Biochemist: The target is bacterial shikimate kinase: MRLLFIYGPVASGKLTIARLVAERTGLPLFHNHLVVDAVAAVFPFGSQEFIRLRERFWIETISTAAEVGQSLIFTFAPEPTVADDFPARVSRLVEAMGGEVIFVALDVEPDEQERRLVDPTRLAFGKLRSPEILRDLRNSMAVCMQAMPQPTMRFDTGATTPEQAADAILQIMKRVKRITAPSASAG

The starting design is a 64-residue minibinder: MSEVLKKALKEIFKYPVMAAVIFKKYKDELSDEDKEELKDKVFEMAEFYDDGPYIKKSFLKALK

Here is the predicted structure of the unmutated complex.
């Protein structure tokens, strides 16, 4: 089995690219907010219980998929409440069961990220943003991104279309020694 | 700005996902003006995180 682990900051295009890959491969898409919604239904968002259970749901779902040989796509936004070693633990558990993790890093230039976040009805706010806040947030995001494992692939989504990124991901997935084509029922 | 407001902002910006939980820790020490300023800063910050809508919703709930 293979885990496609797509990660990046907000507005980097994670879900758009993940959906294109899922459509072309038939692989299930396990995006972060599925778990957030499940846990936040019971425990306050950002509580200790939420943070612990969010990780447990991620680990249990991925580990069960690895046990039964089910390949999947996972999307992830690095941020300070996630344990620094979480991606490495995911790699170890998948590899211990004979699977492979393909890390795909998405980047977006700060100016392009802001354009994607700015709603036309919010343009009055775009020039009022605090420079100190923006710098601190970018630094925190960079630290979280730097803590990630060495990626198999990296895309600047300001320079690469979602379709081009999805095509490149599919080419890497075709080169697997142990697994048939990603769209095949590996069962 | 008050020292409590500065402290709350510093902690929230370090752990944006925990904004509502951290706010509850300081809620009784903040004036209504400080709570409004904190909300404005947290909402600006939240735009930079995938969890931004969840940060905002949980923060509004904690204000009540």
């Amino acid at each position: 089995m293979r885990l496609l682990f797509i990660y990046g900051p907000v507005a980097s295009g994670k879900l758009t690219i993940a959906r294109l890959v899922a459509e072309r491969t038939g692989l299930p898409l396990f995006h972060n907010h599925l778990v957030v919604d499940a846990v936040a239904a019971v425990f306050p968002f950002g509580s200790q219980e939420f943070i612990r259970l969010r990780e447990r749901f991620w680990i249990e779902t991925i580990s069960t998929a690895a046990e039964v040989g089910q390949s999947l796509i996972f999307t992830f936004a690095p941020e300070p409440t996630v344990a620094d070693d979480f991606p490495a633990r995911v790699s170890r558990l998948v590899e211990a069961m004979g699977g492979e993790v393909i890390f795909v890093a998405l980047d977006v230039e700060p100016d392009e990220q802001e354009r994607r976040l700015v709603d036309p009805t919010r343009l009055a706010f775009g020039k009022l943003r605090s420079p100190e806040i923006l710098r601190d947030l970018r630094n925190s995001m960079a630290v979280c991104m730097q803590a990630m494992p060495q990626p198999t692939m990296r895309f600047d989504t300001g320079a690469t279309t979602p379709e081009q990124a999805a095509d490149a991901i599919l080419q890497i997935m075709k080169r697997v020694k142990r697994i048939t084509a990603p769209s095949a029922s590996a069962g | 700005m008050s020292e409590v407001l500065k402290k709350a902002l510093k902690e929230i910006f370090k752990y944006p996902v925990m904004a509502a939980v951290i706010f509850k820790k300081y809620k009784d020490e903040l004036s209504d003006e400080d709570k409004e300023e904190l909300k404005d800063k947290v909402f600006e910050m939240a735009e930079f995180y995938d969890d931004g809508p969840y940060i905002k919703k949980s923060f509004l709930k904690a204000l009540k």

Structural biologist: All the structures and binding effects here come from computation rather than measurement.

Biochemist: What does S31T, in a binder loop, do?

Structural biologist: Predicted binding is essentially unchanged. Neither serine nor threonine stays in contact with the target, so the starting design remains the current lead.

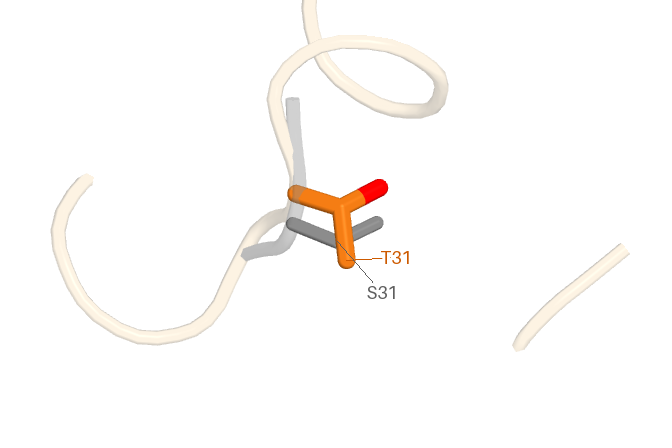
The binder's S31T site, with no target residue near enough to draw; close-ups show old side chains in gray, new ones in orange and target residues in blue. Here and below, any dashes link polar atoms that lie close in one sampled model; a bond that most other predictions lack is treated as absent in the text.

Biochemist: And removing a loop side chain with D51G?

Structural biologist: Predicted binding holds steady. Aspartate hydrogen-bonds to target H33 and rests against F45, but lies near the target's similarly charged E79. Glycine only grazes F45. Losing the repulsion may offset losing the contacts.

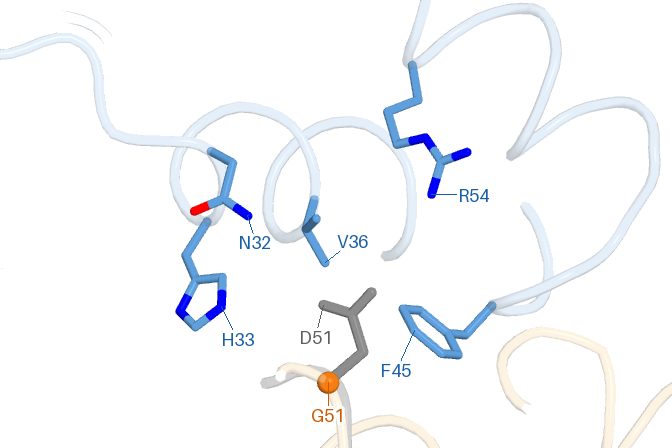
D51G beside target N32, H33, V36, F45 and R54.

Biochemist: What about F48M in the binder's third helix?

Structural biologist: There is no real change in predicted binding. Phenylalanine lies against target L117, L134, L137 and M141, while methionine meets R138 and M141. This largely nonpolar patch seems to accept either hydrophobic side chain.

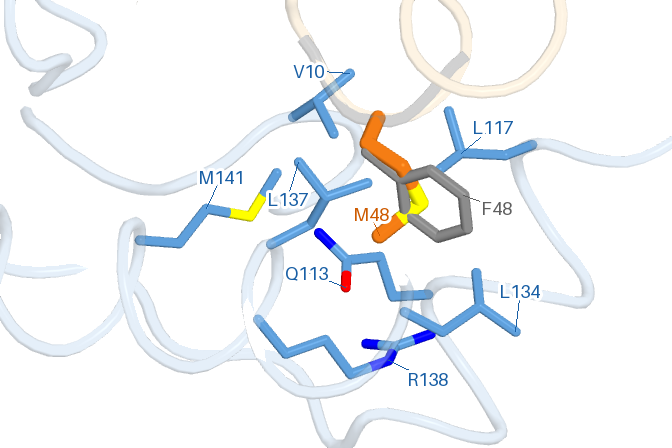
F48M among target L117, L134, L137, R138 and M141.

Biochemist: Suppose that helix takes E44K, M45Q and E47Q together.

Structural biologist: Predicted binding is much weaker, and the binder cannot be placed reliably. Originally, its E44 meets target R129 and hydrogen-bonds to the S130 backbone, M45 covers target L137, and E47 skims target V10 and L117. A positive charge near arginine or a polar group against leucine could hurt, but the effects cannot be separated.

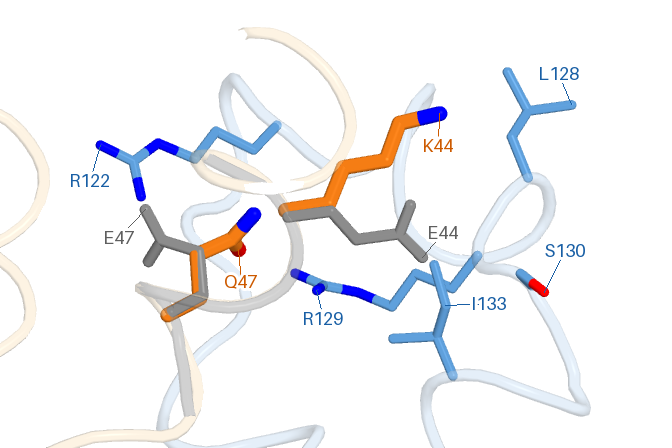
E44K and E47Q laid onto the earlier design's pose, near target R122, L128, R129, S130 and I133.

Biochemist: How does the loop mutation D50E fare?

Structural biologist: It matches the current lead in predicted binding. Both acids form a salt bridge with target K14 and touch A77, so the extra length appears tolerable. A new backbone hydrogen bond to target H33 brings no evident benefit.

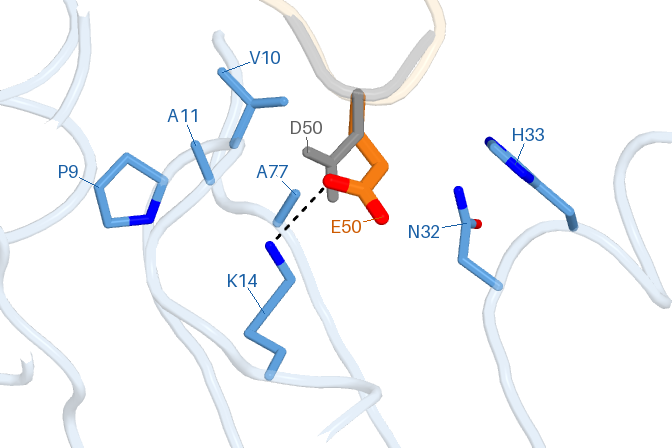
D50E with target V10, K14, H33 and A77.

Biochemist: What happens with M18A, in the loop after the first helix?

Structural biologist: Predicted binding is weaker. Methionine reaches target I51 and T81, whereas alanine only brushes G46 and T81. The long side chain probably buries nonpolar surface that a methyl group cannot reach.

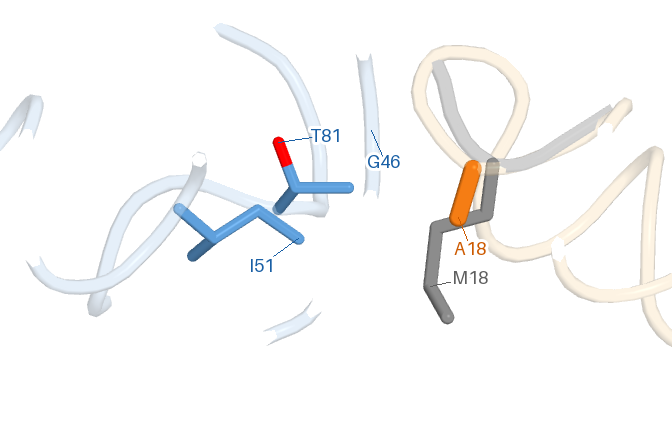
M18A near target G46, I51 and T81.

Biochemist: And K14R in the binder's first helix?

Structural biologist: That leaves predicted binding about where it was. Both residues are positive and make only glancing contact with target P80.

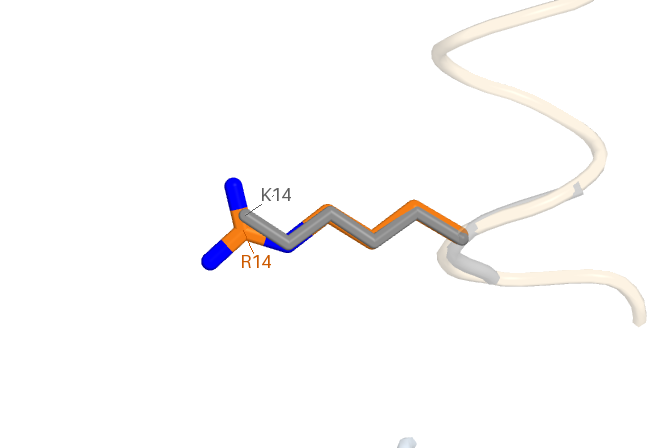
The binder's K14R site, with no target residue close enough to draw.

Biochemist: What if the loops carry M18V, D50F and D51N at once?

Structural biologist: That design has far weaker predicted binding, with no dependable bound structure. It shortens the side chain that reaches target I51, removes the acid paired with target K14, and neutralizes the partner of target H33. The missing salt bridge is a plausible cause, though it isn't isolated.

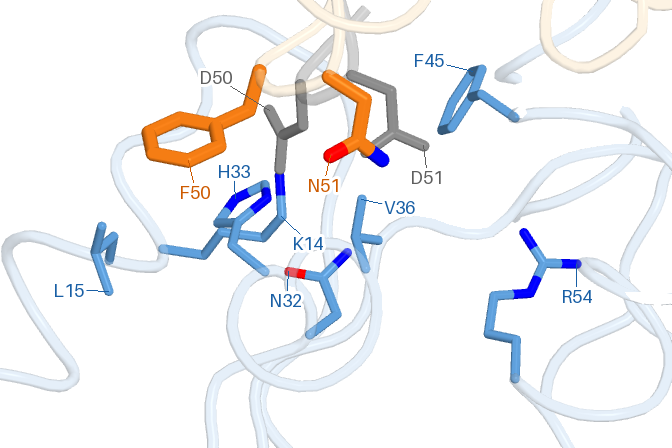
D51N and D50F with target K14, N32, H33 and F45.

Biochemist: How about Y49M, just past the third helix?

Structural biologist: Predicted binding is much stronger, and this becomes the current lead. Tyrosine contacts target L137; methionine keeps that contact and adds M141. Binder F48 also gains contact with target E114. A flexible, nonpolar chain may fit this hydrophobic surface better than a rigid ring with a hydroxyl.

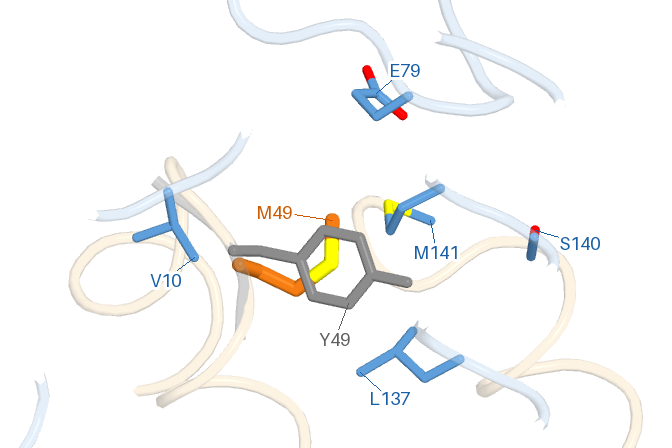
Y49M beside target L137, S140 and M141.

Biochemist: With M49 in place, what do E44V, E47T and D50W do?

Structural biologist: They make predicted binding far weaker, leaving the binder's placement uncertain. In the current lead, E44 touches target L128 and hydrogen-bonds to the R129 backbone, E47 lies against target F125, and D50 pairs with target K14. Losing these acids may strip away polar anchors, and tryptophan may crowd its site, but no single mutation can be blamed.

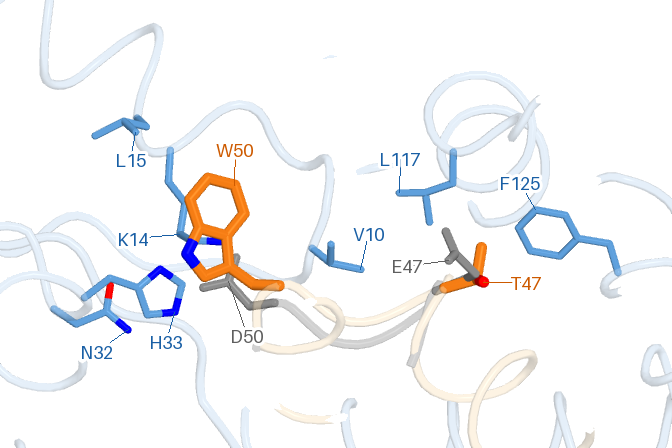
D50W and E47T laid onto the earlier design's pose, near target V10, K14, H33, L117 and F125.

Biochemist: What does D51Q give?

Structural biologist: Much the same predicted binding. Glutamine stays against target F45 and avoids the repulsion from E79. It loses the hydrogen bond to target H33, but binder D50 picks one up, perhaps compensating.

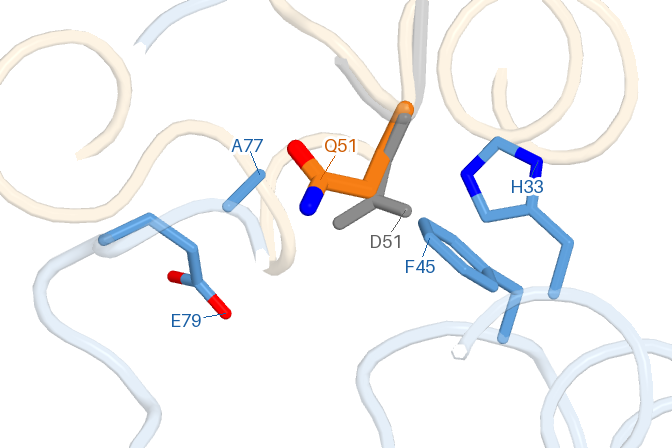
D51Q with target H33, F45, A77 and E79.

Biochemist: And K41I and E47S in the third helix, together with D51N?

Structural biologist: Predicted binding comes out weaker. Binder position 41 just skims target I133 either way, and asparagine preserves the contacts with target H33 and F45. The clearest difference is that serine loses E47's contact with target F125 and merely grazes L117 and R122. That may be the cost, although the combination cannot establish it.

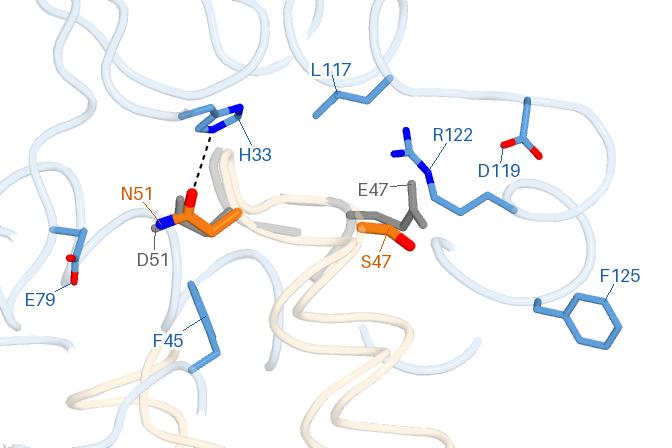
D51N and E47S near target H33, F45, L117, R122 and F125.

Biochemist: What comes of combining F13V, K24E and K64Q?

Structural biologist: Stronger predicted binding, so all three join M49 in the current lead. In the first helix, phenylalanine contacts target I133, while valine meets I133, D136 and L137. Binder L9 now reaches target I133 too, suggesting that the smaller residue lets the helix settle closer. Binder positions 24, in the second helix, and 64, at the terminus, make no lasting target contact before or after, but could contribute indirectly.

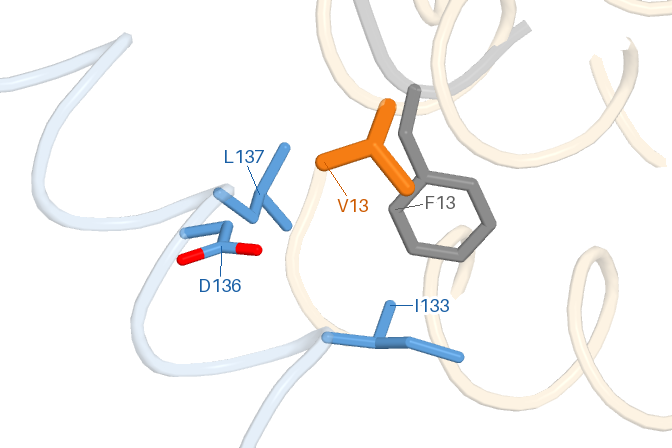
F13V beside target I133, D136 and L137.

Biochemist: On that design, what about adding a hydroxyl with F48Y?

Structural biologist: Predicted binding hardly moves. Phenylalanine here contacts target E114, L117, V118, L128 and L134. Tyrosine hydrogen-bonds to E114 and retains L117 and L134, while binder E44 loses contact with target L128. The polar gain may balance the reduced packing.

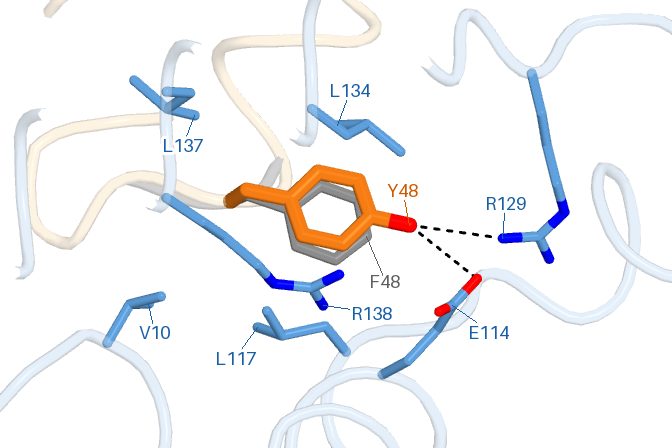
F48Y among target E114, L117, R129 and L134.

Biochemist: And Y54W in the fourth helix?

Structural biologist: The design is level with the current lead in predicted binding. Either ring sits against target H33, V36, D37 and F45 and hydrogen-bonds to D37, apparently doing the same job. New contacts from binder F48 to target R138 and binder D50 to target H33 yield no clear advantage.

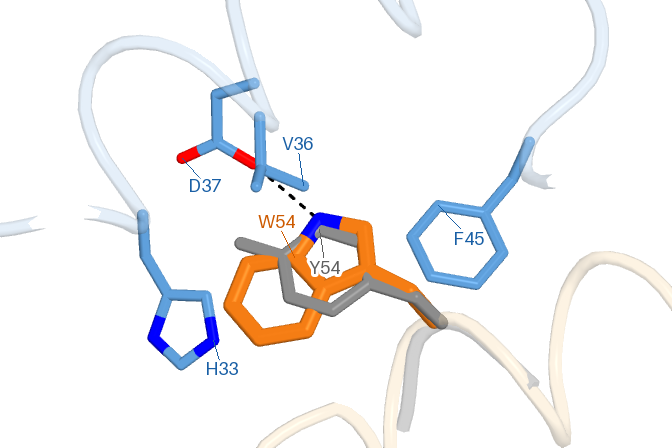
Y54W with target H33, V36, D37 and F45.

Biochemist: What does reversing a charge with D51R do?

Structural biologist: It makes predicted binding weaker. Arginine lies against target N32, V36 and F45, giving up the H33 hydrogen bond without pairing with E79. Binder Y54 loses its packing against target H33 and D37, and binder K41 loses its hydrogen bond to target S130. Since glycine and glutamine are tolerated, arginine's bulk or positive charge probably disturbs the fit.

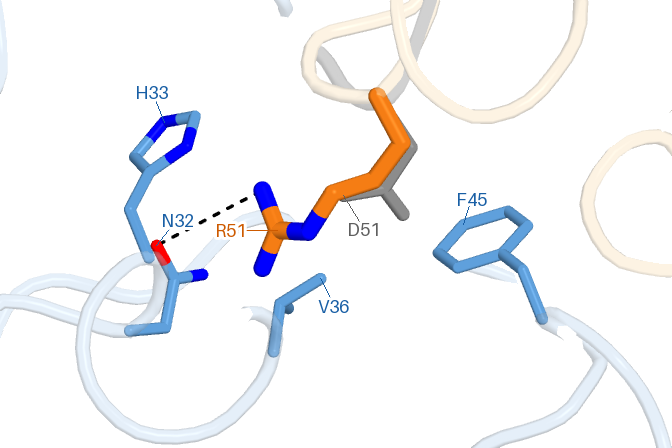
D51R near target N32, H33, V36 and F45.

Biochemist: Which design is best overall?

Structural biologist: The one carrying F13V, K24E, Y49M and K64Q. Its interface is confidently modelled, and its predicted binding is much stronger than the starting design's: MSEVLKKALKEIVKYPVMAAVIFEKYKDELSDEDKEELKDKVFEMAEFMDDGPYIKKSFLKALQ

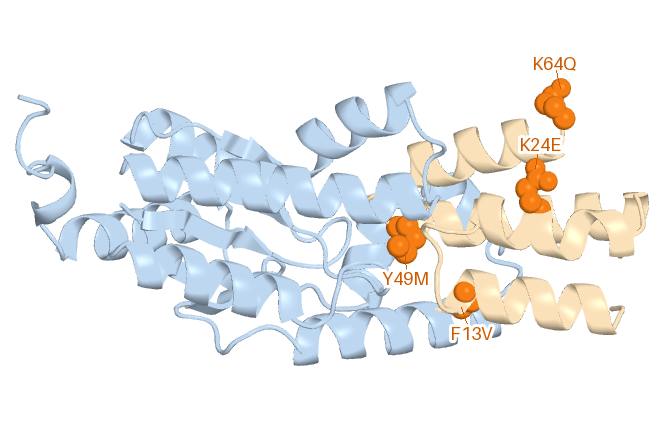
The whole final complex, with the target pale blue, the binder pale orange and the side chains changed by F13V, K24E, Y49M and K64Q as orange spheres.

Biochemist: So what does this target want from a binder?

Structural biologist: The predictions favor well-fitted nonpolar side chains along the target helix spanning I133 to M141, supplied by binder L9, V13, M45, F48 and M49. Methionine at 49 has the clearest support, while valine at 13 appears only in combination. Position 48 also accepts methionine or tyrosine. Elsewhere, they favor a long hydrophobic residue at 18, facing target I51 and T81, and an aromatic hydrogen-bond donor at 54, facing target D37.

For polar contacts, they favor keeping an acid at 50 for target K14, along with binder E44 and E47, though the evidence against replacing these comes from combined mutations. They argue against removing those acids, trimming M18 to alanine, or putting arginine at the otherwise tolerant position 51.